# Mutating a minibinder against a CopG-family ribbon-helix-helix protein

The target is a CopG-family ribbon-helix-helix protein from Halobacteria, or possibly one domain of it: MPTETVSERVHELAEHHDLDESVVIQQAVEAGVETLYRDMVVSRYLADEIAREEAVEQLGADVVNEVEIARDAVEDDVRWGLQA

The starting design is a 94-residue minibinder: SDAELEAWLEIKQDLVDIMEEAVEELPPSEEVEELEELAERIQGHIDEIRELREEGAPESAIRRVMVKLAEELLGAKDDPLFIFAYRELVRRRQ

Backbone model:
Amino acid sequence: MPTETVSERVHELAEHHDLDESVVIQQAVEAGVETLYRDMVVSRYLADEIAREEAVEQLGADVVNEVEIARDAVEDDVRWGLQA
Amino acid sequence: SDAELEAWLEIKQDLVDIMEEAVEELPPSEEVEELEELAERIQGHIDEIRELREEGAPESAIRRVMVKLAEELLGAKDDPLFIFAYRELVRRRQ
């Protein structure tokens, strides 16, 4: 764990950026929610719970392409390990 | 072939390295702890395969551990953190 608390880091960020601490916290929450939400969408797509078109709308085509390439790579490695 | 197996193991070693880097960079969570435990199990299988090859073990013994390693990958294939690691693996190997 860092030696600084979250509150201490929020204060330092606010001073560095010349922002109110409430704005720093709001931005941190928004970034955190976005990250968690995107992970949820990836999980739903991998589990076939949403269509590719919806995943593209929420993540962008480049991200979905990368996820698919990674999924295919995993499947290839599994096949090779089980069959080779 | 032995060359193909070694190439496959090198890729799995790169994967483990990436997973361990992610564990160090991400905030603690149950999901990160699971990723760390998975990385340790995969590393163990890599090490065991290499030890068995050095000892001249039968192909069936090596194959059994390869199956265990593949089953670890299969069990994690829908995990976003695991897929994130594979995305990075693909990027680095391009």

The site is mostly helical, covering target residues from Arg38 to Ala47 and from Glu66 to Leu82, followed by a short tail of Gln83 and Ala84. At the start, binder helix 1 lies against target Trp80, helix 3 follows the target from Asp77 to the tail, and helix 4 bridges the two helical stretches.

All the structures and binding effects described here come from computation, and none from measurement. Each round mutates the baseline, meaning the best design so far, and is compared with it.

## Round 1: Arg63Met/Leu73Arg

Q: What does Arg63Met/Leu73Arg do in binder helix 3?

A: Predicted binding is greatly reduced, so the starting design remains the baseline. There, binder Arg63 hydrogen-bonds to the backbone of target Gln83 and Ala84, while binder Leu73 rests against target Asp77. Methionine cannot donate those bonds, but the variant has no reliable placement on the target, and neither mutation can be blamed alone.

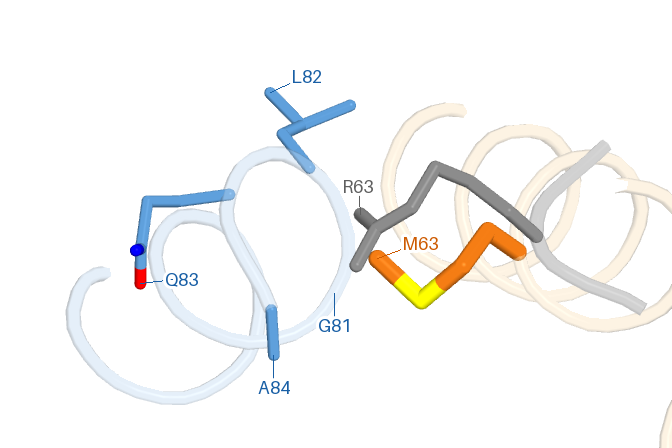
Arg63Met is overlaid on the earlier pose beside target Gly81 to Ala84, with the old side chain gray, the new one orange and target residues blue. Here and below, any dashes link polar atoms that lie close in one sampled model; the discussion ignores those that don't recur across predictions.

## Round 2: Arg63Ser/Phe82Ala

Q: How does the binder fare with the smaller side chains of Arg63Ser/Phe82Ala?

A: It comes out behind in the prediction and is set aside. Serine is probably too short to reach the target's tail from helix 3, and alanine removes the helix 4 ring that touched target Val74. Both explanations rest on the old contacts, since the new binding mode is uncertain.

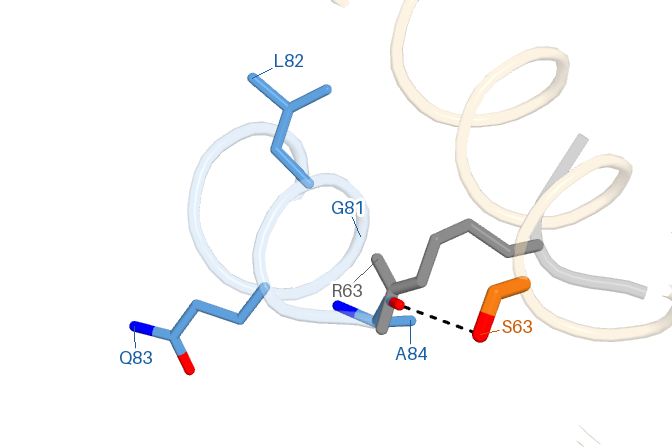
Arg63Ser is shown with target Gly81, Leu82, Gln83 and Ala84.

## Round 3: Arg63Leu/Pro80Asp

Q: What happens with Arg63Leu/Pro80Asp?

A: The pair is predicted to be highly damaging and is dropped. Leucine lacks arginine's hydrogen-bonding group, and aspartate puts a charge where a proline of binder helix 4 met target Ser43. Either could matter, but no dependable complex emerges to show how.

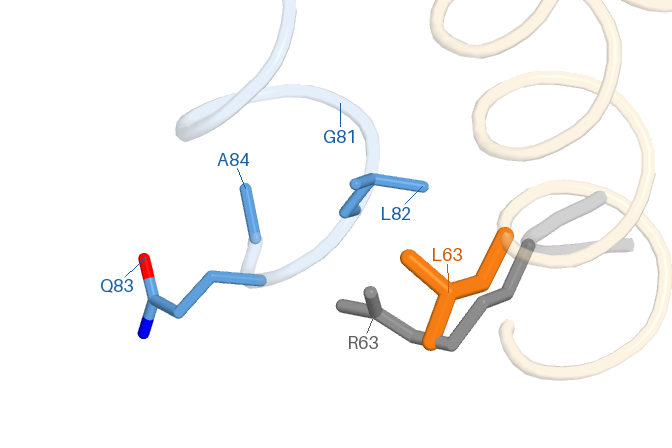
Arg63Leu is overlaid on the earlier pose near target Gly81 to Ala84.

## Round 4: Val67Ile/Ala70Met

Q: Val67Ile/Ala70Met enlarges two neighbors on binder helix 3. What follows?

A: By the model, this variant is far less likely to bind, and the baseline stands. Both original residues touch target Leu82, and the alanine also meets target Val78 and Gly81. Enlarging them together may disturb that fit, although the model cannot place the variant with confidence.

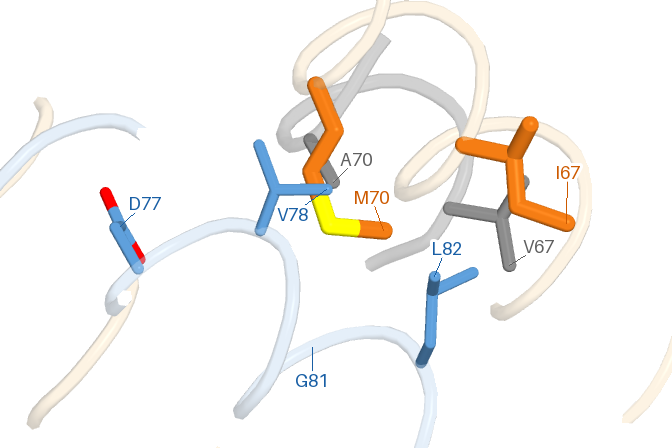
Val67Ile and Ala70Met appear with target Asp77, Val78, Gly81 and Leu82.

## Round 5: Met66Arg/Phe84Tyr

Q: What is the effect of Met66Arg/Phe84Tyr?

A: Predicted binding is greatly improved, and both mutations enter the baseline. In binder helix 3, Met66 lay against target Trp80 and Ala84. Arginine keeps the Trp80 contact and hydrogen-bonds to the backbone of target Gly81 and Gln83, while binder Arg63 loses its bond to target Ala84.

Backbone carbonyls are often exposed where a helix ends, which plausibly suits arginine. Binder position 84, in helix 4, has no consistent target contact before or after, but this round cannot separate the two mutations.

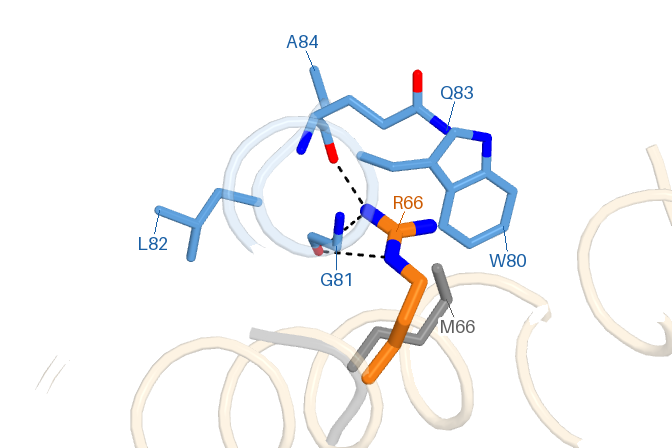
Met66Arg is shown beside target Trp80 through Ala84.

## Round 6: Phe82Arg/Tyr86His

Q: How does binder helix 4 respond to Phe82Arg/Tyr86His?

A: The change is predicted to be strongly deleterious and is not kept. Binder Phe82 and Tyr86 together covered target Ala70, Ala73 and Val74, and the tyrosine hydrogen-bonded to target Asp77. More polar replacements probably suit this largely nonpolar patch poorly, though their contacts cannot be reliably assigned.

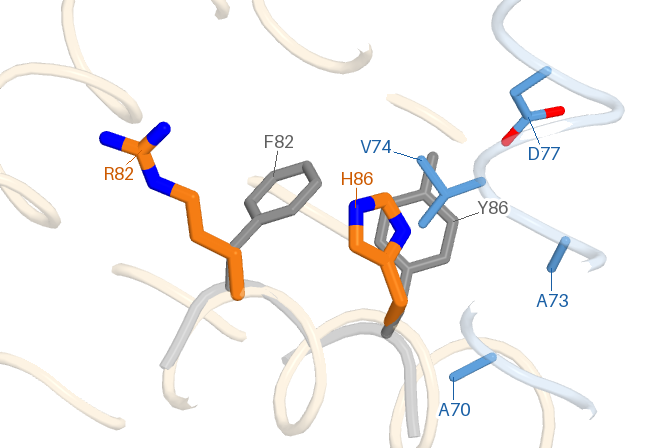
Phe82Arg and Tyr86His are overlaid on the earlier pose with target Ala70, Ala73, Val74 and Asp77.

## Round 7: Trp8Leu/Arg87Ala

Q: What comes of trimming two large side chains with Trp8Leu/Arg87Ala?

A: The variant comes out ahead in the prediction and becomes the baseline. In helix 1, binder Leu8 still touches target Trp80 but does not reach Gly81. In helix 4, binder Ala87 touches target Glu66, giving up arginine's salt bridge to it and its packing against target Val67 and Ala70.

These losses, and a few others nearby, do not explain the gain. The binder may settle differently, since its Asp78 now meets target Leu46, its Ile83 meets target Val67, and its Tyr84 hydrogen-bonds to target Asp39.

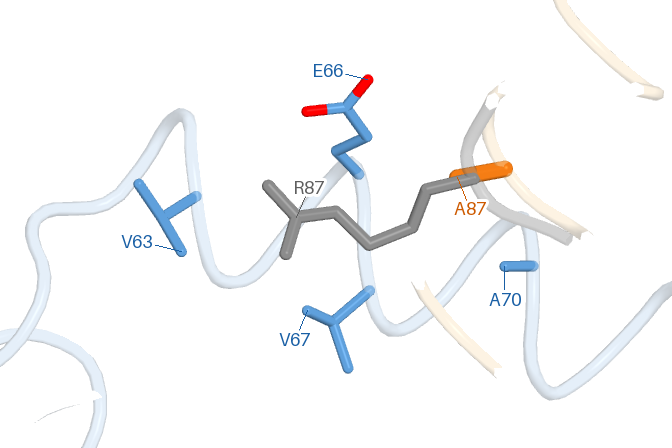
Arg87Ala is drawn with target Val63, Glu66, Val67 and Ala70.

## Round 8: Arg66Trp

Q: What if Arg66Trp places an aromatic ring in binder helix 3?

A: Predicted binding is sharply reduced, so Arg66 stays. In this baseline, the arginine lies against target Trp80 and hydrogen-bonds to its backbone, whereas the new tryptophan only grazes it. A flexible hydrogen-bond donor seems to fit here better than a rigid ring.

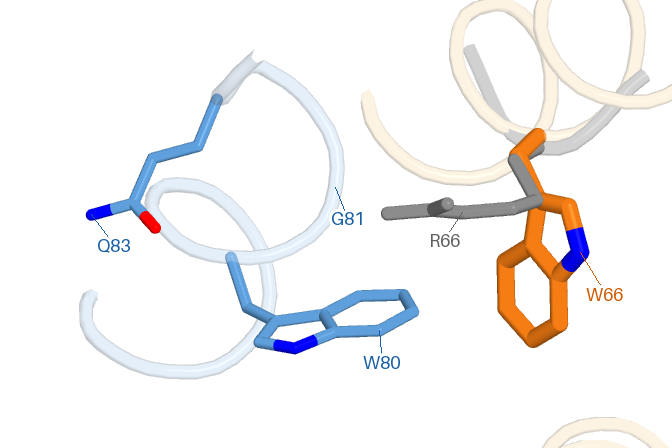
Arg66Trp appears beside target Trp80, Gly81 and Gln83.

## Round 9: Arg63Trp

Q: How does the same substitution fare one turn earlier, as Arg63Trp?

A: It is predicted to be neutral, and the baseline keeps Arg63. The arginine touched target Ala84 and bonded to its backbone. Tryptophan touches both tail residues and bonds to the backbone of target Gln83, apparently trading one hold on the tail for a comparable one.

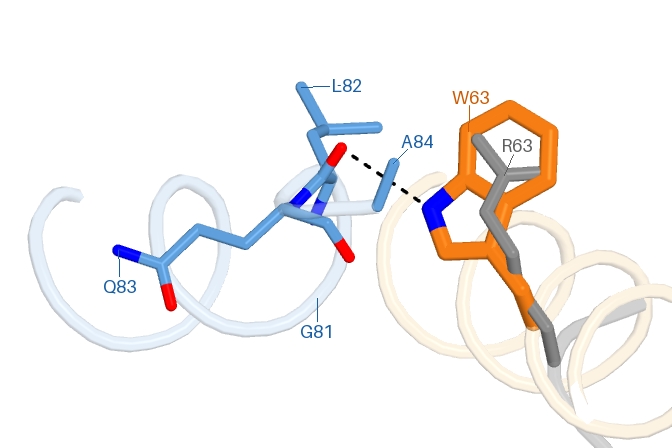
Arg63Trp is shown with target Gly81 through Ala84.

## Round 10: Tyr84Arg

Q: What does Tyr84Arg do in binder helix 4?

A: It makes binding less likely, by the model, and Tyr84 is retained. The tyrosine hydrogen-bonded to target Asp39 and packed against both Asp39 and Val42. Arginine forms a salt bridge with Asp39 but loses the packing, suggesting that charge pairing cannot replace the ring's fit.

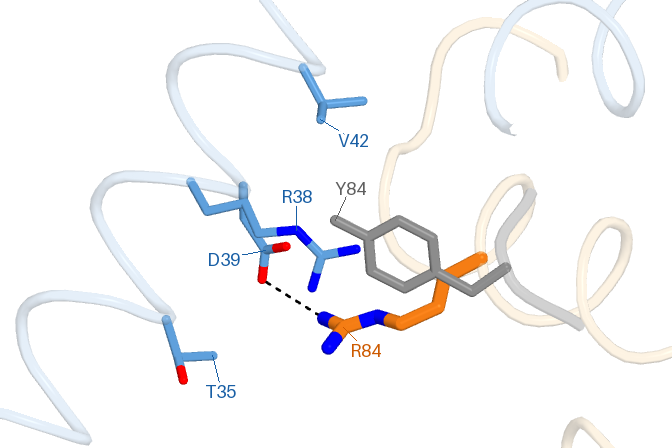
Tyr84Arg is drawn among target Thr35, Arg38, Asp39 and Val42.

## Round 11: Ile11Arg

Q: Ile11Arg adds a positive charge to binder helix 1. How does it compare?

A: It is predicted to be beneficial and is carried forward. Isoleucine had no steady partner on the target, whereas arginine reaches target Asp77, packs against it and forms a salt bridge. Binder Lys12 gains contact with the same aspartate, and binder Arg66 regains its bond to target Gly81, although binder Phe82 loosens from target Val74. The benefit probably comes from recruiting an unused position to complement a negative charge.

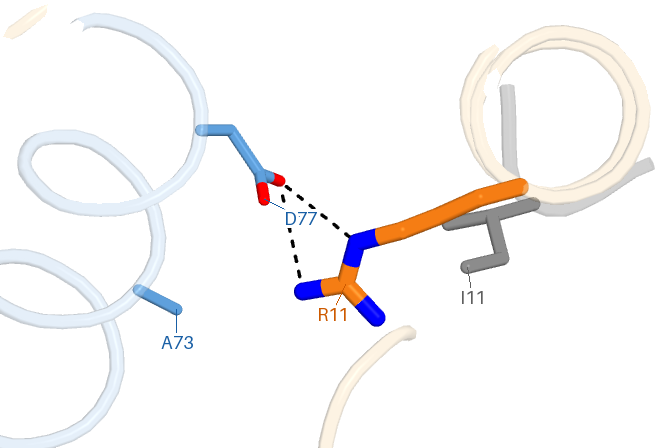
Ile11Arg is shown with target Ala73 and Asp77.

## Round 12: Ala70Trp

Q: What is the result of Ala70Trp in binder helix 3?

A: The variant falls far behind in the prediction and is discarded. Tryptophan keeps alanine's contacts with target Gly81 and Leu82, adds Val78 and bonds to the Gly81 backbone. However, binder Arg66 loses its packing against target Trp80 and Gly81 and its bond to Gln83. The bulky ring appears to gain contacts at its neighbor's expense.

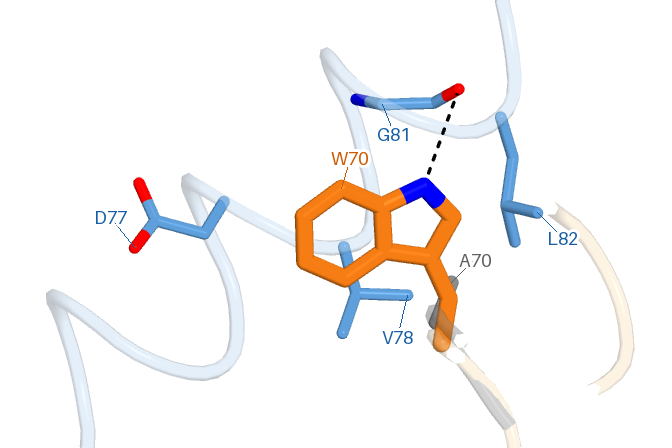
Ala70Trp appears with target Asp77, Val78, Gly81 and Leu82.

## Round 13: Arg11Lys/Lys77Arg

Q: What happens when Arg11Lys/Lys77Arg swaps basic residues in binder helices 1 and 3?

A: Predicted binding is essentially unchanged, and the baseline holds. Binder Lys11 preserves the salt bridge to target Asp77 with less packing, which suggests that the charge is what counts. Either residue at binder position 77 only brushes target Leu46 and Val74.

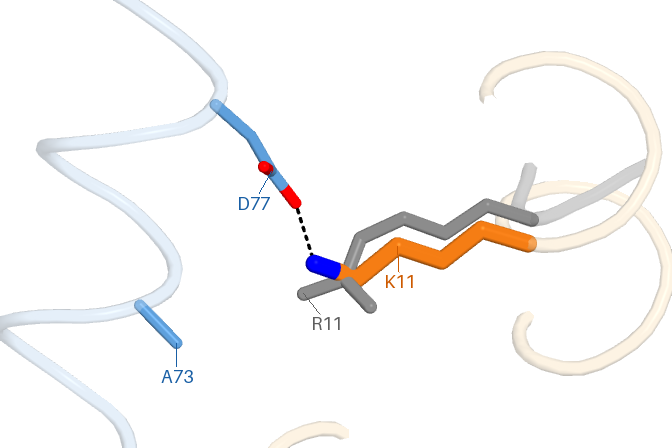
Arg11Lys is drawn beside target Ala73 and Asp77.

## Round 14: Leu5Met/Ala70Met

Q: How do the two methionines of Leu5Met/Ala70Met fare?

A: They are predicted to be tolerated, with no clear gain, and are not adopted. In helix 1, binder position 5 loses its faint contact with target Trp80. Binder Met70 adds contact with target Val78, while binder Arg66 slips off target Trp80. Gains and losses may cancel. Methionine can thus fit at position 70 in this setting, so round 4 may reflect its pairing with Val67Ile or the different baseline.

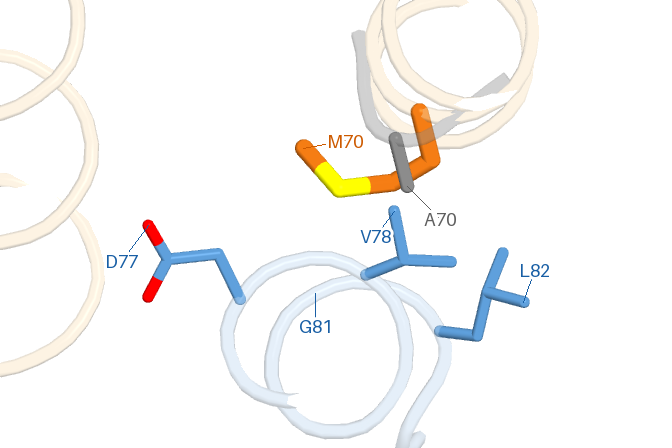
Ala70Met is shown with target Asp77, Val78, Gly81 and Leu82.

## Round 15: Leu74Pro/Phe82Ala

Q: What does Leu74Pro/Phe82Ala do to the design?

A: The combination is predicted to be severely damaging, leaving the baseline in place. Proline still touches target Val78, and alanine gives up only a marginal contact with target Val74. Proline may distort binder helix 3, where Arg63 and Arg66 both lose target contacts, but it is not tested alone.

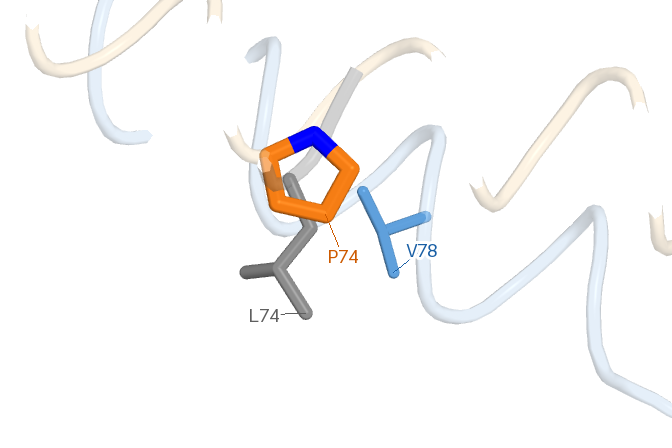
Leu74Pro is drawn next to target Val78.

## Round 16: Asp78Tyr

Q: What about Asp78Tyr, in the loop between binder helices 3 and 4?

A: It comes out about level in the prediction, so Asp78 remains. Both residues lie against target Leu46 and Ala47. The variant adds a hydrogen bond from its backbone to target Ser43, perhaps offset by lost helix 4 contacts with target Val42 and Ala70.

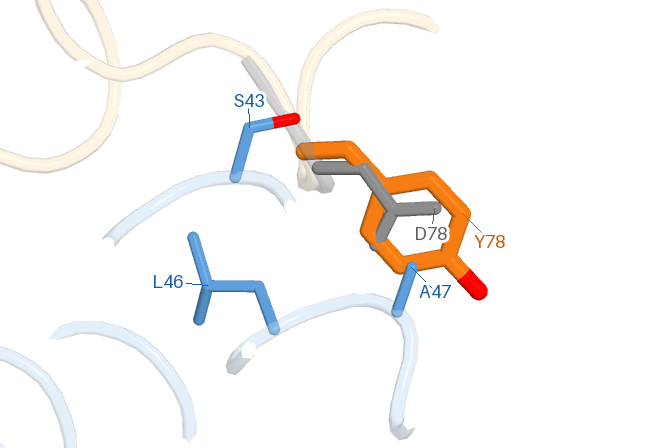
Asp78Tyr appears with target Ser43, Leu46 and Ala47.

## Round 17: Glu4Val/Ile83Phe

Q: How does Glu4Val/Ile83Phe, in binder helices 1 and 4, compare?

A: The model finds it much less likely to bind, and neither mutation is kept. Binder Val4 makes fuller contact with target Trp80. Binder Phe83 keeps target Leu46 and Ala70 but exchanges Val67 for Arg71 and Val74. Meanwhile, binder Asp78 loses target Leu46, and binder Tyr84 loses target Val42. The ring may wedge its neighbors away, though the valine could also contribute.

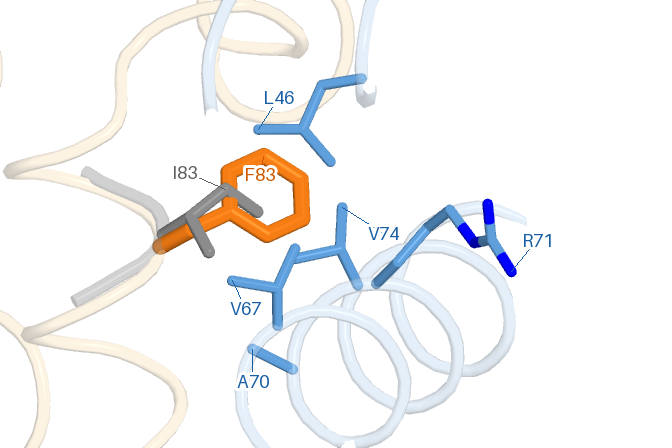
Ile83Phe is shown among target Leu46, Val67, Ala70, Arg71 and Val74.

## Round 18: Lys12Tyr/Val67Gly

Q: What follows from Lys12Tyr/Val67Gly in binder helices 1 and 3?

A: Predicted binding is reduced, and the pair is dropped. Tyrosine still touches target Asp77 but cannot form lysine's salt bridge. Glycine gives up most of valine's contact with target Leu82 and generally destabilizes helices. Either loss could account for the result.

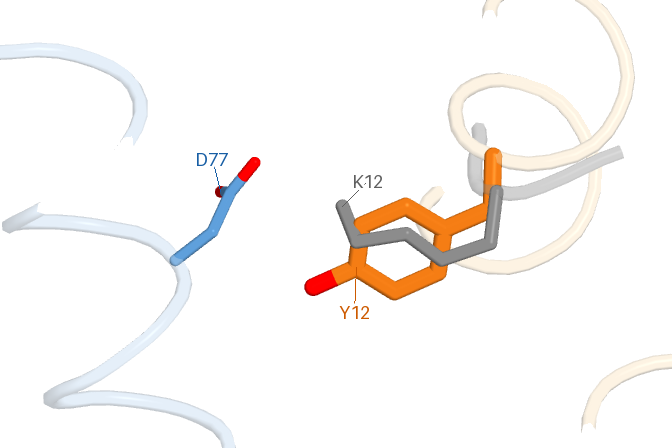
Lys12Tyr is drawn beside target Asp77.

## Round 19: Arg66Met/Tyr84Phe

Q: What happens when Arg66Met/Tyr84Phe restores two starting residues?

A: The reversal is predicted to be deleterious, and the baseline stays. Binder Met66 touches target Trp80 without bonding to the backbone of Gly81 or Gln83. Binder Phe84 lies against target Arg38 and Val42 but lacks the hydroxyl that bonded to Asp39. Since both still pack, the missing hydrogen bonds are a likely cause.

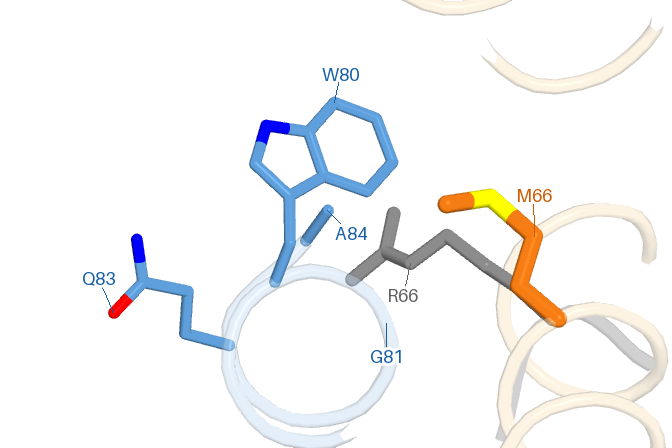
Arg66Met appears with target Trp80, Gly81, Gln83 and Ala84.

## The resulting design

The best design overall carries Trp8Leu/Ile11Arg/Met66Arg/Phe84Tyr/Arg87Ala, from rounds 5, 7 and 11. It comes out far ahead of the start in the prediction, and its interface is modelled with confidence.

Its sequence is: SDAELEALLERKQDLVDIMEEAVEELPPSEEVEELEELAERIQGHIDEIRELREEGAPESAIRRVRVKLAEELLGAKDDPLFIYAYAELVRRRQ

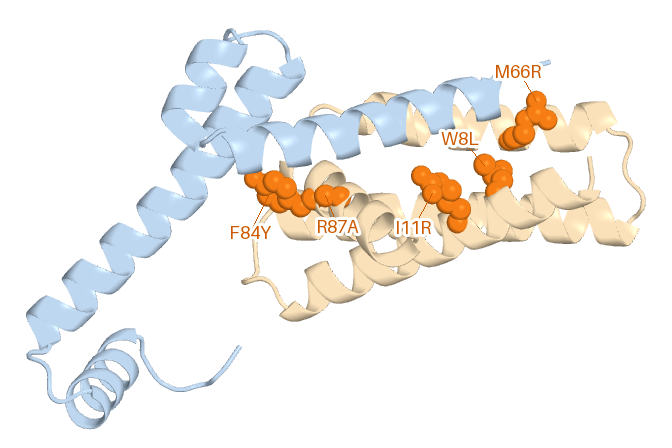
The final complex shows the target in pale blue and the binder in pale orange, with side chains that differ from the start as orange spheres.

## What does this target want from a binder?

The predictions favor positive and polar partners around target Asp77: arginine or lysine at binder position 11, lysine at 12 and a hydrogen-bonding tyrosine at 86. Where the target's last helix ends, they favor arginine at binder position 66, which packs against target Trp80 while bonding to the nearby backbone. At the other end of the site, binder Tyr84 supplies both a hydrogen bond to target Asp39 and a ring against Val42.

Between these anchors, the favored surface is mostly nonpolar. Binder Val67, Ala70, Leu73 and Leu74 cover the target from Asp77 to Leu82, and binder Ile83 bridges target Leu46, Val67 and Ala70. Leucine and alanine suffice at binder positions 8 and 87, while position 63 tolerates tryptophan and position 78 tolerates tyrosine.

The predictions argue against tryptophan at binder position 66 or 70 and arginine at 84. With less certainty, because the mutations come in pairs, they also disfavor proline or glycine within helix 3, phenylalanine at 83, and more polar replacements for the aromatics at 82 and 86. A new contact seems to help predicted binding most when it leaves the neighboring anchors in place.